# Fitting a minibinder to a beta-lactamase-related domain

A tryptophan on one of the target's helices is the landmark of this site, touched by both a strand and a helix of the starting binder. The target is a beta-lactamase-related domain-containing protein from Alphaproteobacteria, and the binder has 74 residues. All structures and changes in binding here are predictions, not measurements.

Target: MSGTTAGFDWFGHGGGFQGYISRTSVIPAHDIAITVLTNAVDGWAPGWANGIKFILQAFATHGAPSRRTHDWTGRWWTLWGAVDLVPFGAQVLVANPSFINPFIDAARIEVTGRDAGRIVQAAGYASHGEPVRRVRTKTGVSEIWLAGTRVRPERVVRTEMERKYPKGRRKKDA

Starting binder: MIRVIVIIENKDGDEVLLEWEIDIEIEDGRVEVDVTAKKLSNTFKKNRKLYDAFRDAVKLLFKNTAKEKAEKEL

The two are predicted to dock like this:
């Protein structure tokens, strides 16, 4: 489907919102409609509507984040990329921020303790059934092991990179 | 700045579950996503933990798409 439904295409490019209407059923007995309107000129509204649909369906199936999962959040880095943690119910989605839809084919963790879990949907860096653990210091969770893969918080990695590779501030010889 | 309006409705009861105004600002490769709730149903008001988690997941979706564009310019 290109563009928007006829009822919401009343803004043109360059002068207003580019609208899109998406309708989905989250639970068979309910009819949920999702409308996304945006001034973005590259047609992102359908992708955003589909992503919102995915998140809503995940919450409808698995529930809100539990006491055990609610703080399994944030962006975490290896040397070759990042993952984003998104909790729902007793599970945590390991989303890939390199994809336009970071949730498709994402790995899932079932949390079994405060800092422990298990892969229950595999992705390329981990197999089903492999353990997940969080390493905690006095300032909070300092690293997570997704099976054999260590990930660290974005704030820590960003600070280290800025210290090692200062941008545009190098002294020039006169 | 990118502006997004999101409306989620339960058509079974002709009810607006939420209406958001979302502002996305990209500066020096950083993406800031601000969500303002224009309308929020009693379902979400009474279940703040669910609402906060849903909002945060959606913010992540918007942040990733805008970041992908910003990184193409780096």
């Amino acid at each position: 489907m290109s563009g928007t439904t006829a009822g919401f295409d009343w803004f043109g490019h360059g002068g207003g919102f580019q609208g899109y209407i998406s309708r989905t059923s989250v639970i068979p007995a309910h009819d949920i409609a999702i409308t996304v309107l945006t001034n973005a000129v590259d047609g992102w509204a359908p992708g955003w509507a589909n992503g919102i649909k995915f998140i809503l369906q995940a919450f409808a199936t698995h529930g809100a984040p539990s006491r055990r999962t609610h703080d399994w959040t944030g962006r975490w880095w290896t040397l070759w990329g990042a993952v984003d943690l998104v909790p729902f119910g007793a599970q945590v989605l390991v989303a890939n921020p390199s994809f336009i839809n970071p949730f498709i084919d994402a790995a899932r963790i079932e949390v079994t303790g405060r800092d422990a879990g298990r892969i229950v949907q595999a992705a390329g860096y981990a197999s089903h059934g492999e353990p997940v653990r969080r390493v905690r210091t006095k300032t909070g969770v300092s690293e997570i092991w997704l099976a054999g893969t260590r990930v660290r918080p974005e704030r820590v990695v960003r600070t280290e990179m800025e210290r090692k590779y200062p941008k545009g501030r190098r002294k020039k010889d006169a | 700045m990118i502006r997004v309006i999101v409306i989620i409705e339960n058509k079974d009861g002709d009810e607006v579950l939420l209406e958001w105004e979302i502002d996305i600002e990209i500066e020096d490769g950083r993406v800031e996503v601000d969500v303002t709730a224009k309308k929020l149903s009693n379902t979400f008001k009474k279940n703040r933990k669910l609402y906060d988690a849903f909002r945060d997941a959606v913010k992540l979706l918007f942040k990733n798409t805008a970041k992908e564009k910003a990184e193409k310019e780096l």

The tryptophan is the target's W48. The binder's first strand pairs with the target's backbone from D31 to N39, while its second helix lies against the target's W48, I52, I55 and F59. Each step edits the running best, initially the starting binder. Edited residues are always the binder's.

## Step 1

Problem: L50 and A53 touch the target's F59, and F62 touches its W48 and I52. Is L50R/A53L/F62N expected to increase affinity?

Solution: No; a large decrease is expected, and no reliable pose emerges. Replacing two greasy side chains with polar ones probably undermines the helix's contact face, though no edit is isolated.

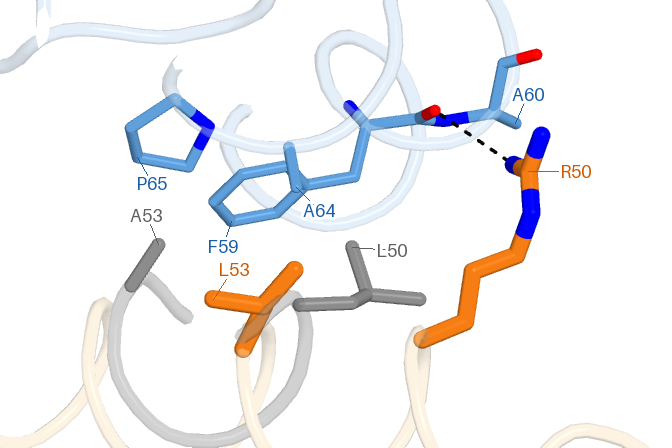
A53L and L50R near target F59, A64 and P65, with old side chains gray, new ones orange and target residues blue. The close-ups each come from a single predicted structure, whose polar contacts are dashed; the discussion ignores those that don't recur across predictions.

## Step 2

Problem: I8 grazes the target's I32–I34, A57 touches its I55, and V58 its I52. Might I8M/A57R/V58I make a weaker binder?

Solution: Yes, much weaker by prediction. M8 meets the target's I32, R57 adds P87 and I58 adds I55, but the binder shifts and V4 leaves the target's W48. The extra bulk may not fit.

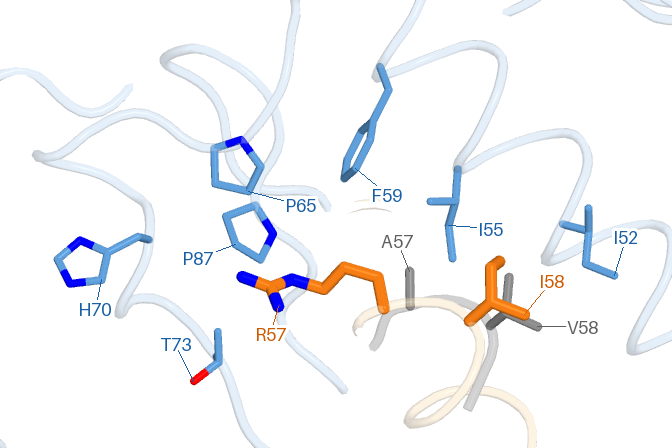
A57R and V58I near target I52, I55 and P87.

## Step 3

Problem: L61 sits against the target's W48, G51 and F103. Would L61F help or hurt?

Solution: Neither, really, in the model. The ring also reaches the target's I55 and P102, but a wider footprint brings no evident advantage. The starting binder remains the running best.

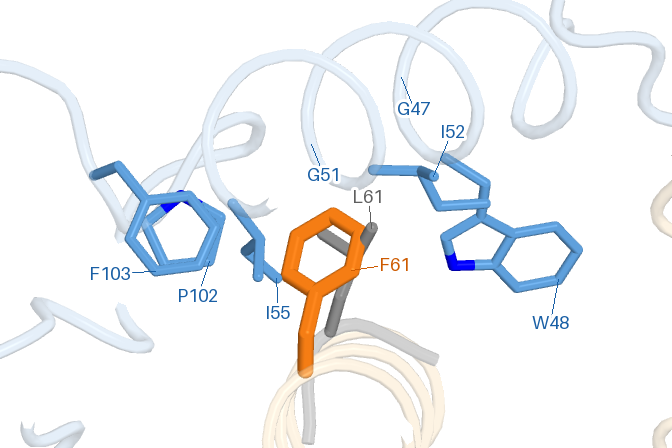
L61F among target W48, G51, I55, P102 and F103.

## Step 4

Problem: E9 pairs with the backbone of the target's A33, A53 touches its F59 and P65, and F54 its I55, L56 and F59. Is E9R/A53V/F54W expected to increase affinity?

Solution: No; a decrease is expected. R9 and W54 keep the same partners, while V53 trades the target's P65 for P87. Crowding around F59 is one possible cause.

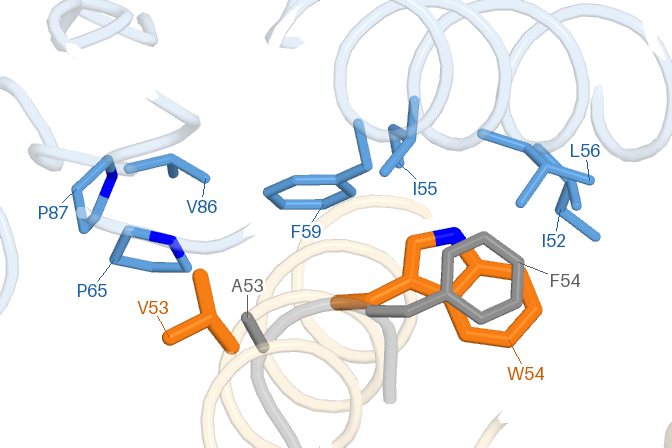
F54W and A53V near target I55, L56, F59 and P87.

## Step 5

Problem: K11 rests on the target's D31 and hydrogen-bonds to its backbone. Can you tell whether K11L weakens binding?

Solution: Predicted binding is stronger, in fact. Leucine keeps both interactions and adds the target's A33, plausibly covering a small nonpolar patch where the paired strands end. K11L joins the running best.

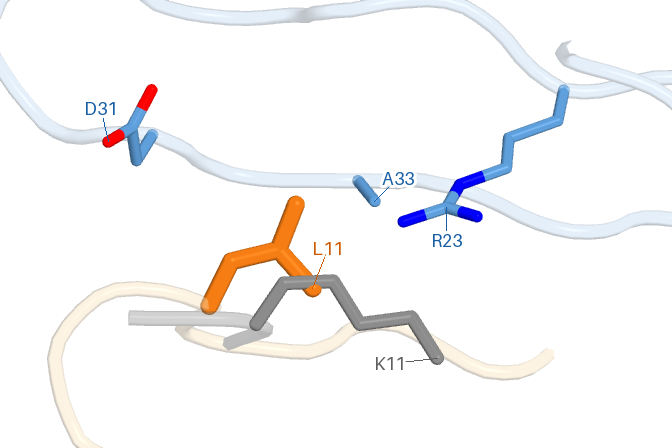
K11L beside target R23, D31 and A33.

## Step 6

Problem: L61 now touches the target's W48, G51, N101 and F103. With L11 present, would L61F help or hurt?

Solution: Hurt, the model says. F61 again reaches the target's I55 and P102, but the binder's L60 loses F103 and its T65 stops packing against W48. The ring may displace its neighbours.

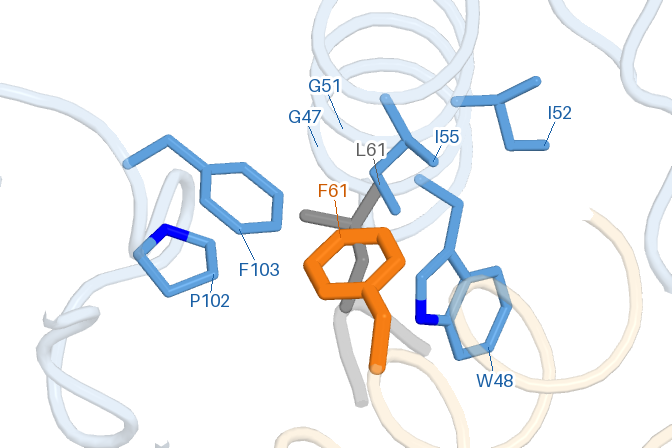
L61F near target W48, I55, P102 and F103.

## Step 7

Problem: M1 brushes the target's N39, D12 lies near its similarly charged D31, and L61 sits between its W48 and F103. Is M1G/D12K/L61F expected to increase affinity?

Solution: No; a decrease is expected. G1 remains marginal, and K12 removes the charge conflict without finding a steady partner. F61 is a likely culprit, having lost ground alone on this same binder.

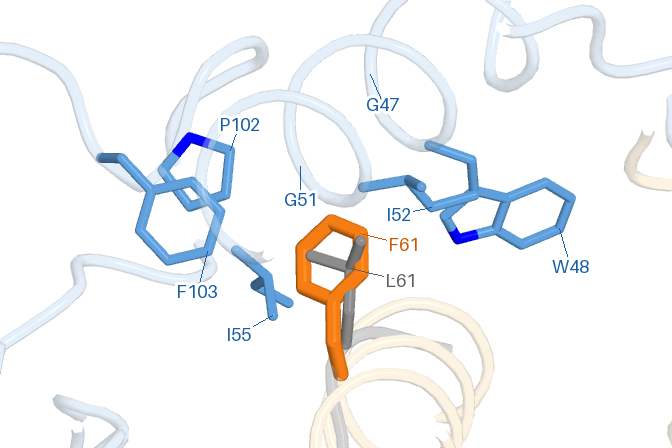
L61F near target W48 and F103, with the old binder laid onto the new pose.

## Step 8

Problem: K49 only skims the target's A64 and P65. Does K49L make a weaker binder?

Solution: Yes, weaker as modelled. Leucine merely skims the target's P65, so it offers a greasy side chain with little to bury it. The contacts give no firmer explanation.

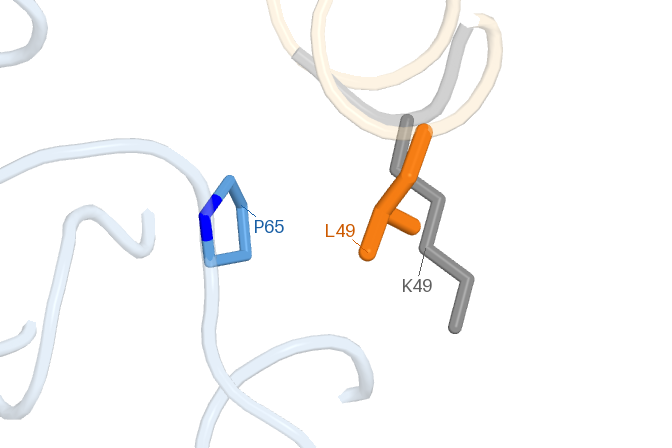
K49L beside target P65.

## Step 9

Problem: L11 touches the target's D31 and A33, F54 touches its I55 and L56, and K67 has no steady partner. Would L11K/F54M/K67V help or hurt?

Solution: Neither, by prediction, so the running best stands. K11 gives up the target's A33, M54 reaches F59, and V67 stays unengaged. The other edits may offset the loss of leucine.

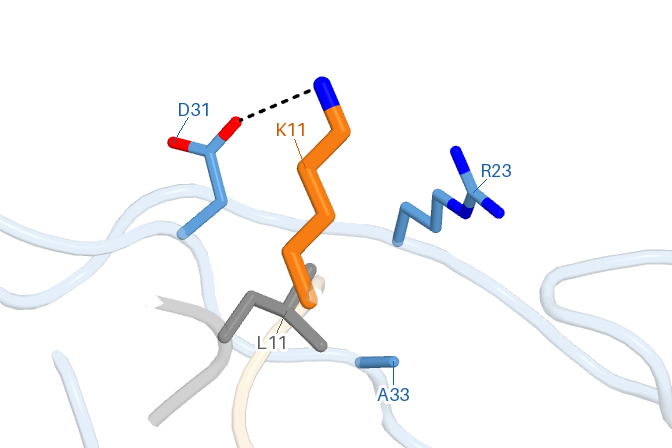
L11K beside target D31 and A33.

## Step 10

Problem: M1 and I8 lightly touch the target's N39 and I34, respectively, while L50 lies on its F59 and A64. Is M1F/I8W/L50I expected to increase affinity?

Solution: No; a large decrease is expected. F1's backbone bonds to the target's N39 and W8 presses on I34 and L56, but I50 loses F59. Tryptophan may be too large between strand and helix.

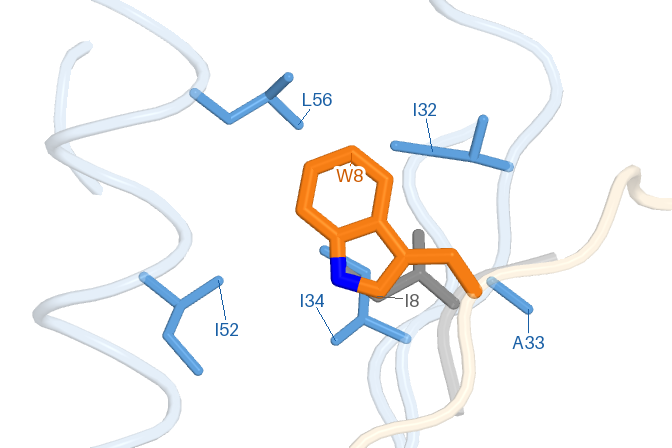
I8W among target I32, I34, I52 and L56.

## Step 11

Problem: V4 touches the target's T38 and W48, I8 grazes its I34 and L56, and L50 covers its F59 and A64. Might V4A/I8L/L50P weaken binding?

Solution: Yes, weaker binding is predicted. L8 settles onto the target's I34 and L56, but A4 loses T38 and P50 loses F59. Those losses, or proline's strain on a helix, could be responsible.

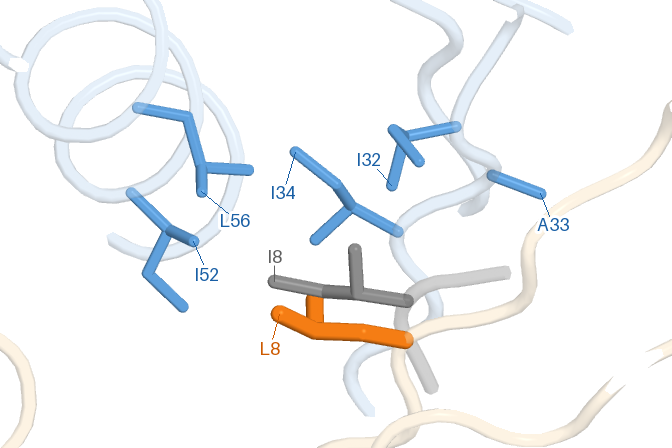
I8L near target I34 and L56.

## Step 12

Problem: R3 bonds through its backbone to the target's T38 and N39, L61 lies between its W48 and F103, and N64 touches its P97. Would R3N/L61F/N64T help or hurt?

Solution: Help, according to the prediction, and all three enter the running best. N3 adds a hydrogen bond to the target's N39, and F61 reaches I55. T64 bonds to the target's D84 and packs against P97, P102 and F103, suiting threonine's mix of hydroxyl and methyl. Since L61F never helped alone, the other edits probably contribute.

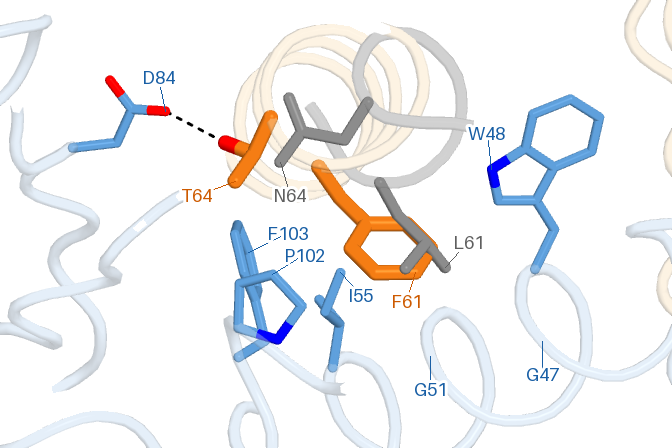
L61F and N64T near target W48, D84, P102 and F103.

## Step 13

Problem: D12 hydrogen-bonds to the backbone of the target's D31, T65 bonds to its W48, and E68 brushes its P97–F99 loop. Is D12N/T65I/E68Q expected to increase affinity?

Solution: No; a decrease is expected. N12 bonds to the target's D31 and Q68 to the backbone of P97 and F99. However, isoleucine has no hydroxyl to bond with W48, and the binder's N3 loses its added grip on N39. Either loss could outweigh the gains.

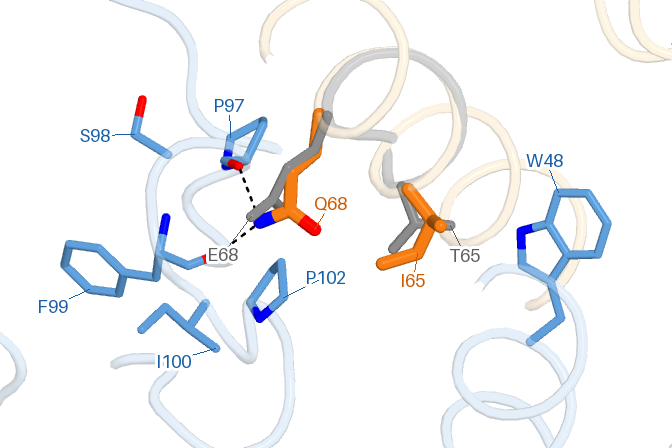
E68Q and T65I near target W48, P97, F99 and P102.

## Step 14

Problem: F54 lies on the target's I55, L56 and F59. Does F54M make a weaker binder?

Solution: Not weaker, just about equivalent in the model, and F54 stays. Methionine keeps the target's L56 and F59 but loses I55, suggesting that this nonpolar patch does not demand a ring.

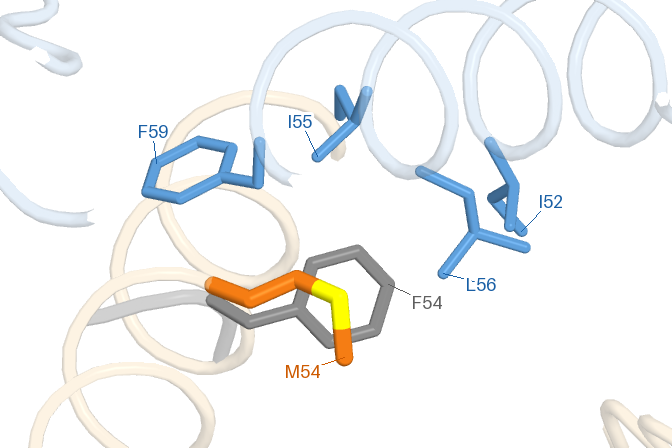
F54M against target I55, L56 and F59.

## Step 15

Problem: K67 sits near the target's R75, also positive. Would K67E help or hurt?

Solution: Hurt, as computed. E67 forms a salt bridge with the target's R75 but approaches its negative E154, and the binder's T64 loses F103. One charge conflict seems to replace another.

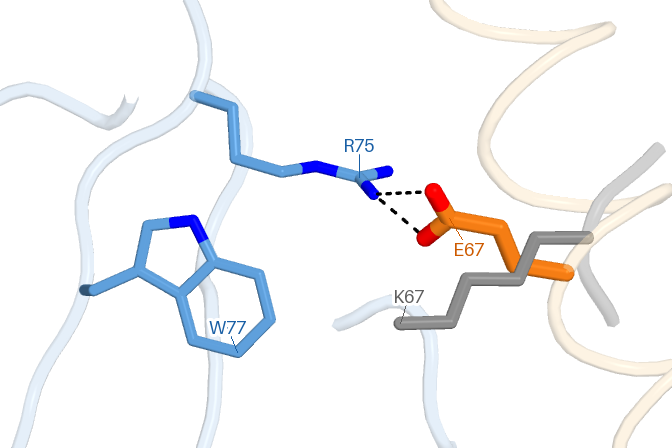
K67E near target R75 and W77.

## Step 16

Problem: I5 pairs with the backbone of the target's L37, L60 touches its D84 and V86, and E68 brushes its P97. Is I5L/L60E/E68N expected to increase affinity?

Solution: No; a large decrease is expected. L5 adds packing against the target's L37 and N68 bonds to P97's backbone. But E60 finds no steady partner, and the binder's T64 and T65 lose P102. Repulsion from the target's D84 is a plausible cause.

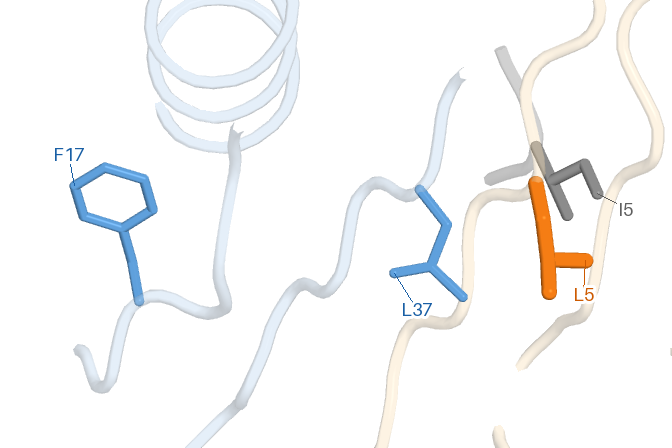
I5L beside target F17 and L37.

## Step 17

Problem: D12 bonds to the backbone of the target's D31, L60 touches its D84 and V86, and F61 its W48, G51, I55 and F103. Might D12K/L60M/F61L weaken binding?

Solution: Not weaker; predicted to be stronger, and all three are kept. K12 rests on the target's acidic D31, flexible M60 extends to G74 and F103, and L61 trades W48 for I52. The smaller leucine may leave room for methionine, though the credit cannot be divided.

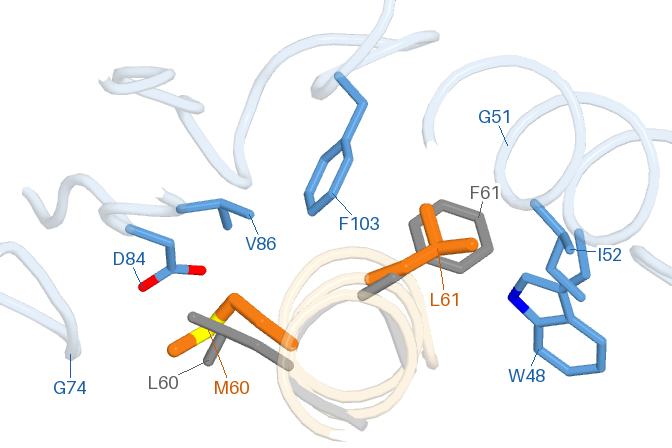
F61L and L60M near target I52, G74, D84, V86 and F103.

## What this target wants

The best design carries R3N/K11L/D12K/L60M/N64T. Its modelled interface is confident, and it is predicted to bind far better than the start.

Final binder: MINVIVIIENLKGDEVLLEWEIDIEIEDGRVEVDVTAKKLSNTFKKNRKLYDAFRDAVKMLFKTTAKEKAEKEL

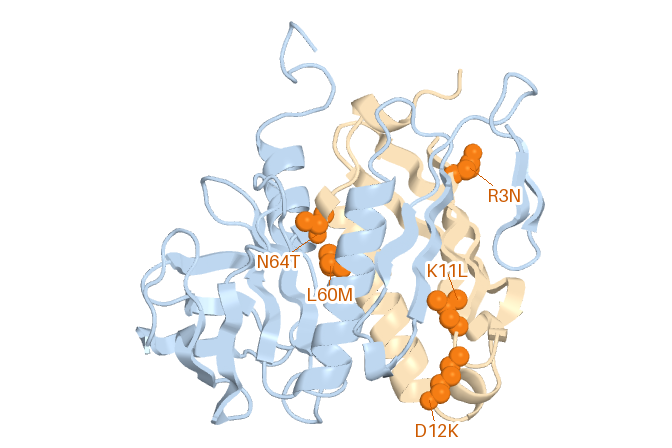
The whole final complex, with the target pale blue, the binder pale orange and side chains that differ from the start as orange spheres.

The predictions favor a binder strand whose positions 3, 5, 7, 9 and 11 pair with the target's backbone. Leucine at 11, covering the target's A33, is the only edit that helped alone. Asparagine at 3 and lysine at 12, facing the target's N39 and D31, succeeded only in combinations.

Along the binder's helix, they favor nonpolar side chains: leucine at 50, phenylalanine or methionine at 54, methionine at 60, leucine at 61 and phenylalanine at 62. Small residues remain at 53 and 57. Threonines at 64 and 65 combine packing with hydrogen bonds to the target's D84 and W48.

The predictions discourage K49L and K67E, each unfavorable alone. Evidence from combined edits also cautions against extra bulk at 8, 53 and 57, and against charged or polar side chains at 50, 60 and 62. An added contact or salt bridge does not by itself mean better predicted binding.